# Tuning a nanobody against a putative quinol monooxygenase

The target is a putative quinol monooxygenase from Solirubrobacterales: MTPSAQVVVTAIVNVKPEARDEALAALTTGIEGTHGEEGCIAYALHEDTNQPARFVIVEKWATQAALEAHGQADHLKAMFAVVGPLLTEPPTIVFTQPLPVGDEDKSTI

The starting binder is a nanobody (VHH): QVQLVESGGGLVQAGGSLRLSCAASGSTHGPIREGWYRQAPGKQRELVAAILIFDLLFYADSVKGRFTLSRDNAKNTVYLQMNSLKPEDTAVYYCNVLDMREYWGQGTQVTVSS

This is the structural model for those sequences.
Amino acid sequence: MTPSAQVVVTAIVNVKPEARDEALAALTTGIEGTHGEEGCIAYALHEDTNQPARFVIVEKWATQAALEAHGQADHLKAMFAVVGPLLTEPPTIVFTQPLPVGDEDKSTI
Amino acid sequence: QVQLVESGGGLVQAGGSLRLSCAASGSTHGPIREGWYRQAPGKQRELVAAILIFDLLFYADSVKGRFTLSRDNAKNTVYLQMNSLKPEDTAVYYCNVLDMREYWGQGTQVTVSS
Repeated sequence: MTPSAQVVVTAIVNVKPEARDEALAALTTGIEGTHGEEGCIAYALHEDTNQPARFVIVEKWATQAALEAHGQADHLKAMFAVVGPLLTEPPTIVFTQPLPVGDEDKSTI
Repeated sequence: QVQLVESGGGLVQAGGSLRLSCAASGSTHGPIREGWYRQAPGKQRELVAAILIFDLLFYADSVKGRFTLSRDNAKNTVYLQMNSLKPEDTAVYYCNVLDMREYWGQGTQVTVSS
């Protein structure tokens, strides 16, 4: 059986260090909206321990359609309107498919 | 599958202008990022300008106010208008598109003489 529609995304968002708290507030609001979206299994914000204001978001979506709907969401647009001018570079976005190797309990997120 | 073809590079004197074009062939449906990178000899490839989701524009600090990025959706083409060119802008310019996959053009040379 293939749970073939799930998508895992890693996004790296680099913000001007002096704007860290402004960006974090906007990200928080956008993420709260994202957690309410149908098909959002995980959307987890992290910060690079060696580089303040380098945020990493790990996402898991039930289907590609859910991810595409997320790309159209008003709360994401509102978040990006605040965060966009604060970026030092465009976000890095990596779309992945699982390669389930090794221990089953440790090979998926 | 997407193919990207850059054009518009060349030799120009400092203070001059060039317009680069990146024509995409194949099927794309709302790319997450499309834009331009450049690489000078002996240097790392660096971002120049990009159109992000929701049509947000991003410019590297070194080109802000001098370069303008635009899109013609009917021609599936992205343009980089480069004004007030400096010798430091000399590089190979690469078109880049991120959809579910990432695509790169072959590059076009821009040479700015002093």

The site spans helical residues L76, K77, F80, G84 and P85, a loop from L87 to P91, and strand residues I93 and F95. The nanobody initially meets it through CDR2, with I32, L47 and M100 alongside. Numbering is sequential along each chain, not by an antibody scheme.

All structures and outcomes here come from computation, not from experiment. Each trial mutates the incumbent, the best design so far, and is compared with it.

## Trial 1: F58M

Q: What happens when F58M replaces a CDR2 ring with a flexible chain?

A: Predicted binding is improved, and M58 is carried forward. Both side chains rest against target L87, T88, E89 and P90. The partners alone don't explain the gain, though methionine may follow the loop's contour more easily.

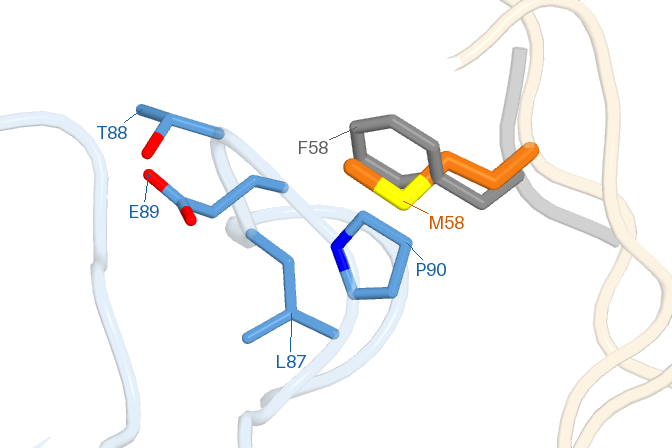
F58M beside target L87, T88, E89 and P90, with the old side chain gray, the new one orange and the target's residues blue. The close-ups each come from a single predicted structure, whose polar contacts are dashed; some don't hold up in repeat predictions, and the text doesn't count them.

## Trial 2: I32A and L56Q

Q: How do I32A in CDR1 and L56Q in CDR2 fare together?

A: The pair is predicted to be neutral, so the incumbent stays. Binder residue 32 gives up target F95 and only grazes I93. Where L56 leans on target G84, glutamine brushes F80, G84 and P85. Neither old contact seems essential.

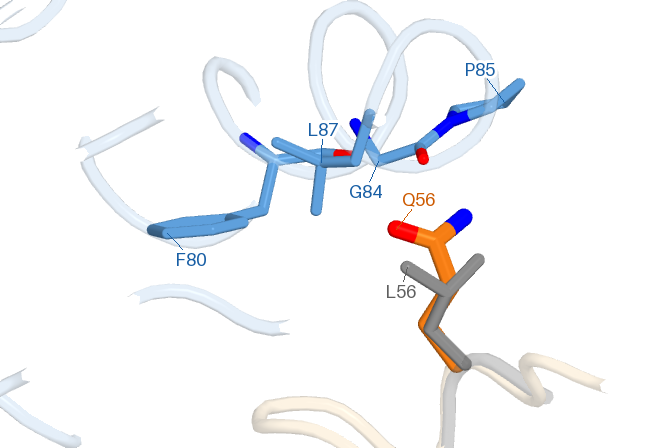
L56Q near target F80, G84, P85 and L87.

## Trial 3: I32V and L56Y

Q: What about I32V and L56Y at the same positions?

A: Predicted affinity is higher, and both mutations enter the incumbent. Binder residue 32 shifts from target F95 to I93. Y56 extends leucine's G84 contact to F80 and P85 and hydrogen-bonds to the G84 backbone. Glycine leaves room for a ring to approach, but this trial cannot divide the credit.

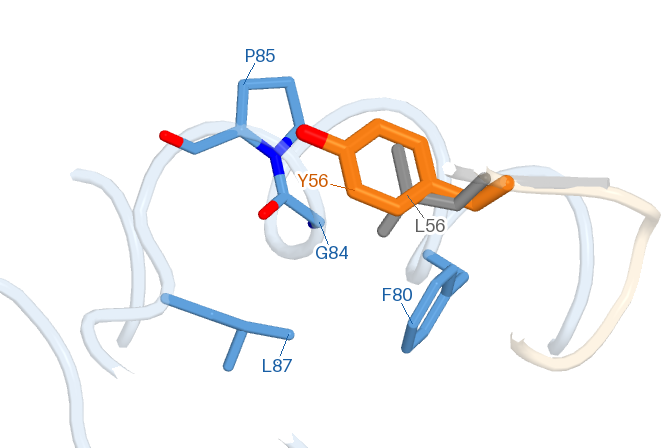
L56Y near target F80, G84, P85 and L87.

## Trial 4: F54L and Y56W

Q: How does CDR2 respond to the smaller F54L and the larger Y56W?

A: The result is a large predicted loss. In the incumbent, F54 sits against target L76, K77 and F80, with Y56 against F80, G84 and P85. The mutant cannot be placed reliably on the target, so contacts offer no explanation.

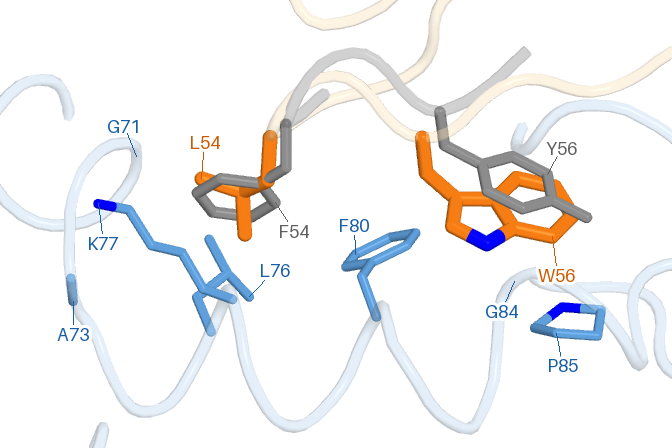
F54L and Y56W with target L76, K77, F80, G84 and P85.

## Trial 5: F54V and D99R

Q: What follows from F54V plus D99R, a charge reversal in CDR3?

A: Together they are predicted to weaken binding. V54 keeps target L76, K77 and F80, and residue 99 still only skims F95. Elsewhere, binder L52 loses F80 and P90, and M58 loses T88, suggesting that CDR2 sits differently.

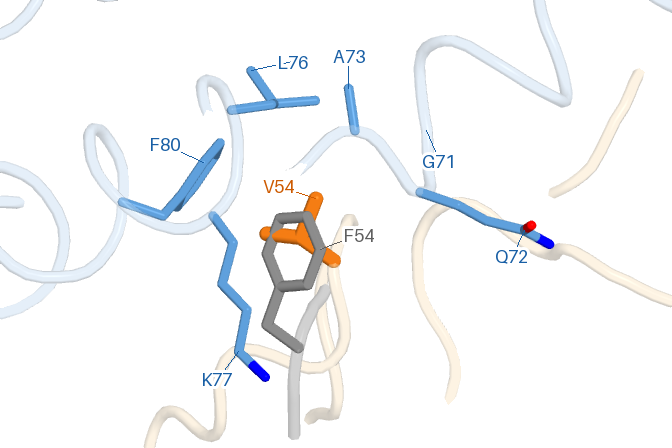
F54V near target L76, K77 and F80.

## Trial 6: L98Y

Q: What does L98Y do in CDR3?

A: It is predicted to be deleterious, and leucine stays. Tyrosine keeps leucine's contact with target F95, adds I93 and hydrogen-bonds to the I93 backbone. These contacts don't account for the loss; perhaps the ring fits awkwardly against the strand.

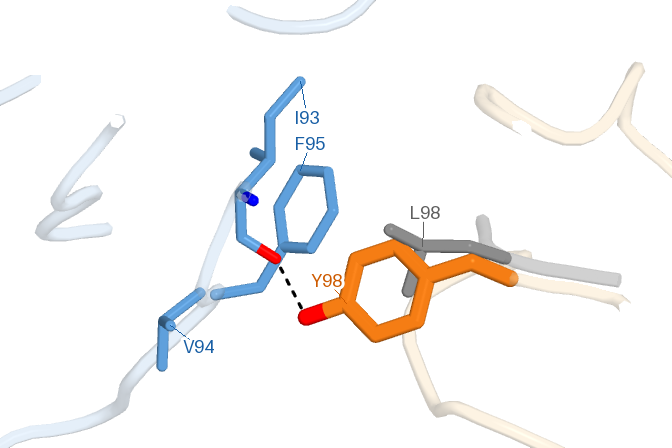
L98Y beside target I93, V94 and F95.

## Trial 7: F54H

Q: Can histidine stand in for phenylalanine through F54H?

A: Predicted affinity is much lower. H54 keeps target K77 but leaves L76 and F80, instead touching Q72 and hydrogen-bonding to the G71 backbone. Binder I53 also picks up G71. The new contacts apparently cannot replace a nonpolar ring lying on nonpolar partners.

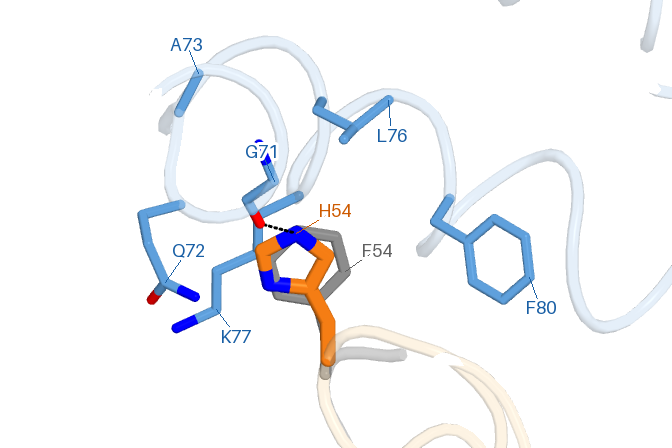
F54H among target G71, Q72, L76, K77 and F80.

## Trial 8: Y56A

Q: What happens when Y56A trims the side chain to a methyl group?

A: Predicted binding is reduced. Alanine retains target F80 but loses G84, P85 and the backbone hydrogen bond. Tested alone, this mutation shows that tyrosine contributes, though not how much comes from the ring or the hydroxyl.

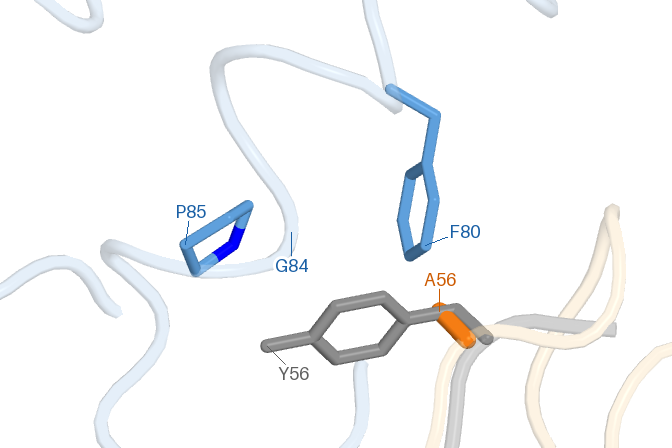
Y56A beside target F80, G84 and P85.

## Trial 9: D99M

Q: Does removing a CDR3 charge with D99M matter?

A: Predicted binding is unchanged, and D99 is retained. Aspartate and methionine both make only glancing contact with target F95, so this position probably has little part in the interface.

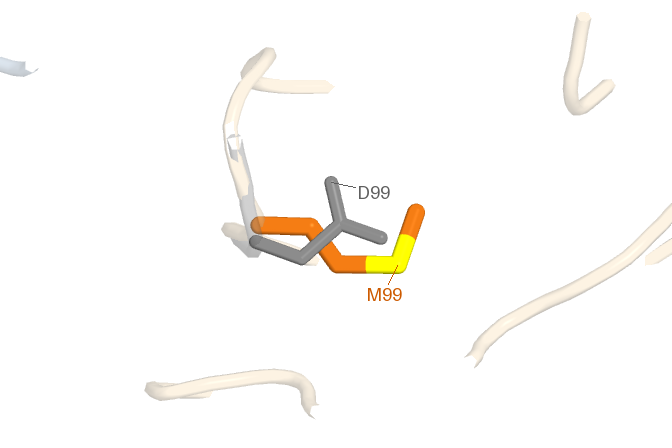
D99M, with no target residue close enough to be drawn.

## Trial 10: F54D and Y56F

Q: What comes of adding a charge with F54D and removing a hydroxyl with Y56F?

A: The pair is predicted to weaken binding greatly. D54 gives up target L76, K77 and F80 and finds no stable partner. F56 keeps G84 and P85 but loses F80 and the hydrogen bond. Binder L52 trades F80 and P90 for P91, and M58 loses T88. Aspartate probably suits this oily patch poorly, but neither mutation is isolated.

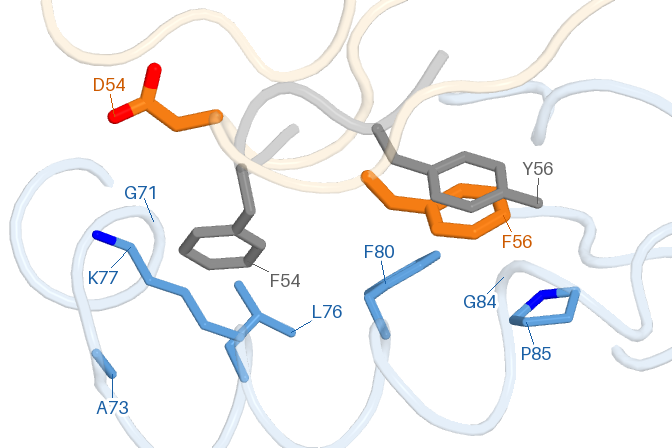
F54D and Y56F with target L76, K77, F80, G84 and P85.

## Trial 11: R33Q

Q: What is the effect of R33Q, a shorter, uncharged side chain in CDR1?

A: It is predicted to be beneficial and joins the incumbent. Arginine only grazes target P90 and P91, whereas glutamine hydrogen-bonds to the P91 backbone. Its amide seems well placed to reach the proline's carbonyl. The gain comes even though binder V32 loosens its contact with I93.

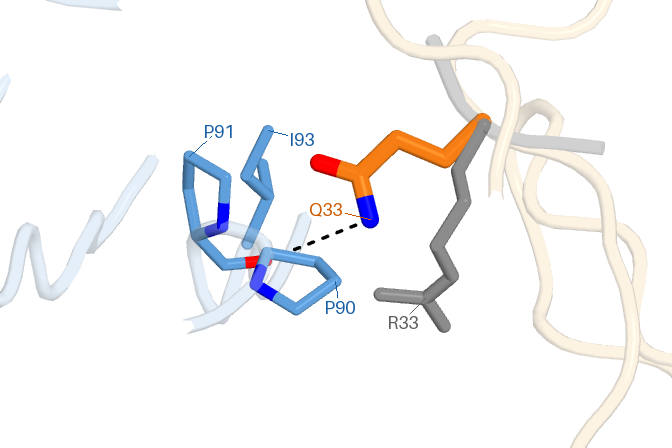
R33Q near target P90, P91 and I93.

## Trial 12: F54H

Q: How does F54H fare with Q33 in place?

A: Again there is a large predicted loss. Of phenylalanine's target partners, L76, K77 and F80, histidine holds only K77. Both histidine trials lose L76 and F80, which suggests that this small, polar ring matches them poorly.

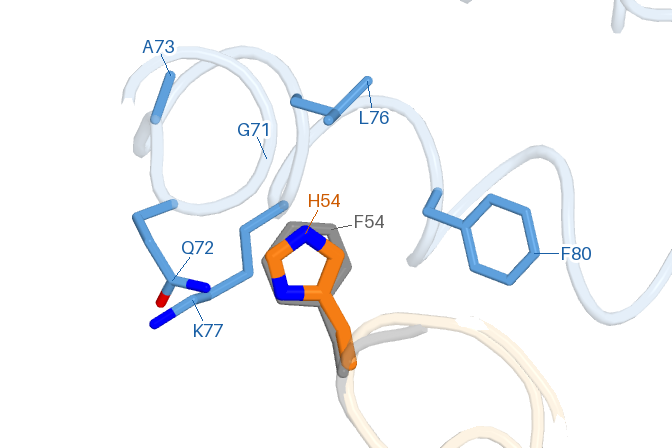
F54H among target G71, Q72, L76, K77 and F80.

## Trial 13: F54W

Q: What about a larger ring, with F54W?

A: This is predicted to be strongly deleterious. Tryptophan touches the same target residues, L76, K77 and F80, so missing partners are not the explanation. The site probably selects for phenylalanine's size and shape as well as its nonpolar surface.

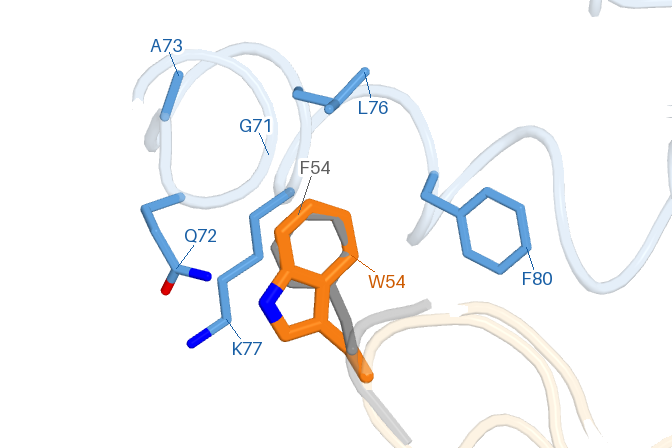
F54W near target L76, K77 and F80.

## Trial 14: I53Y and F54M

Q: What if I53Y and F54M move the ring one position along CDR2?

A: Predicted affinity falls sharply. Y53 keeps target L76 and F80 and adds I93. M54 keeps L76 and K77 but exchanges F80 for G71. A ring next door apparently cannot substitute for F54, though both mutations may contribute to the loss.

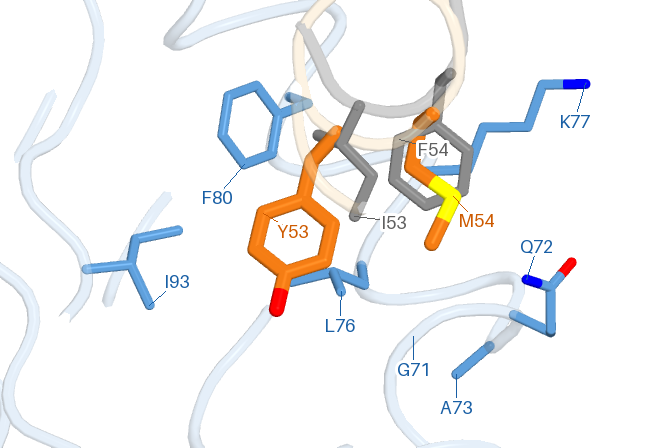
I53Y and F54M with target G71, L76, K77, F80 and I93.

## Trial 15: Q33F and Y56T

Q: How does the design respond to Q33F in CDR1 with Y56T in CDR2?

A: Predicted binding is greatly reduced. F33 rests on target P90 without the hydrogen bond to P91. T56 reaches only F80, losing P85 and the contact and hydrogen bond with G84. Binder L52 gains P91, while M100 loses Q64. Removing both backbone anchors is a plausible cause.

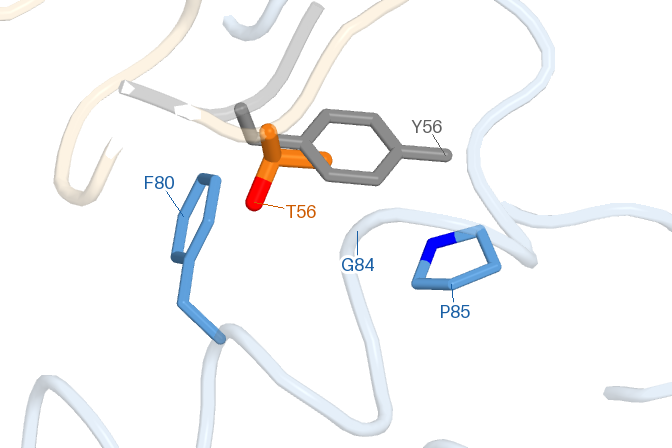
Y56T beside target F80, G84 and P85.

## Trial 16: V32P and L52E

Q: What do V32P in CDR1 and L52E in CDR2 do together?

A: They bring a large predicted loss, with no dependable binding arrangement to inspect. In the incumbent, V32 merely brushes target I93 and F95, while L52 nestles against F80 and P90. A charge between those nonpolar rings could be costly, and proline could distort CDR1.

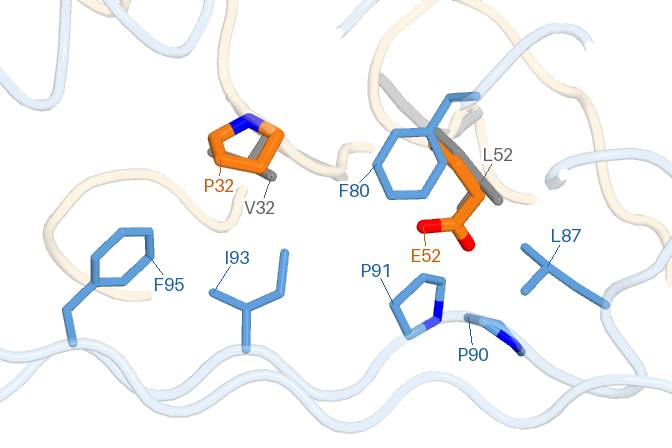
V32P and L52E with target F80, P90, P91, I93 and F95.

## Trial 17: I53Y

Q: What does I53Y do on its own?

A: It is predicted to weaken binding. Isoleucine touches target L76 and F80, whereas tyrosine here touches only F80. The bulky ring may be hard to accommodate next to binder F54.

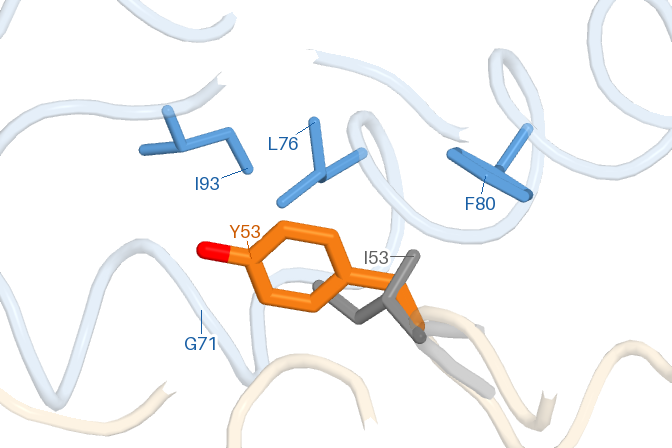
I53Y near target G71, L76, F80 and I93.

## Trial 18: I53Q

Q: And what about the polar, flexible I53Q?

A: The mutation is predicted to be neutral, so I53 stays. Glutamine also keeps target F80 and loses L76. That lost contact therefore cannot alone explain tyrosine's result, and bulk seems to matter more here than polarity.

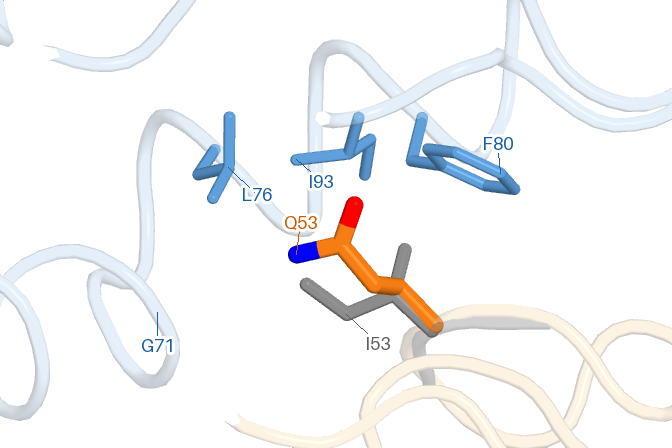
I53Q near target G71, L76, F80 and I93.

## The final design

The best design carries I32V, R33Q, L56Y and F58M. Its predicted affinity is far higher than the starting nanobody's, and its interface is modelled with confidence.

Its sequence is: QVQLVESGGGLVQAGGSLRLSCAASGSTHGPVQEGWYRQAPGKQRELVAAILIFDYLMYADSVKGRFTLSRDNAKNTVYLQMNSLKPEDTAVYYCNVLDMREYWGQGTQVTVSS

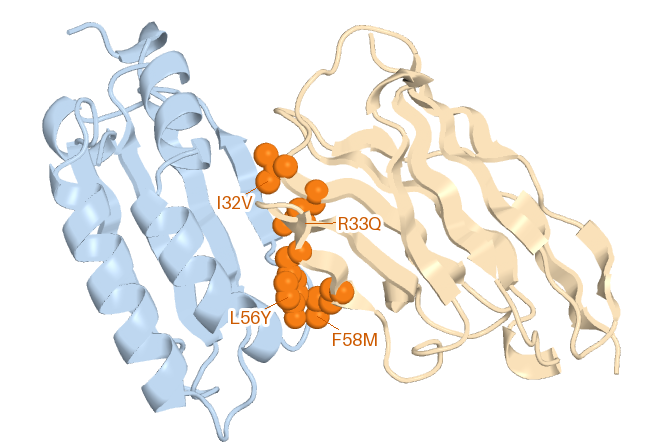
The final complex, with the target pale blue, the binder pale orange and the side chains that differ from the start as orange spheres.

## What this target wants

The predictions favor a nonpolar CDR2 surface around target F80. Phenylalanine at binder position 54 meets L76, K77 and F80, and every design replacing it fares worse, although only histidine and tryptophan are tested alone. L52 bridges F80 and P90, while position 53 accepts isoleucine or glutamine.

Around this core, the predictions favor tyrosine at 56 and glutamine at 33, which hydrogen-bond to the target backbone at G84 and P91. They also favor flexible methionine at 58, along target L87 to P90. Binder L98 and M100 cover F95, while positions 32 and 99 appear less demanding.

The changes to avoid are replacing F54, shortening Y56 to a small residue and putting tyrosine at 53 or 98. Acidic residues at 52 or 54 also look risky, though they appear only in paired mutations. Extra contacts do not guarantee a predicted gain; a side chain's fit seems to count for more.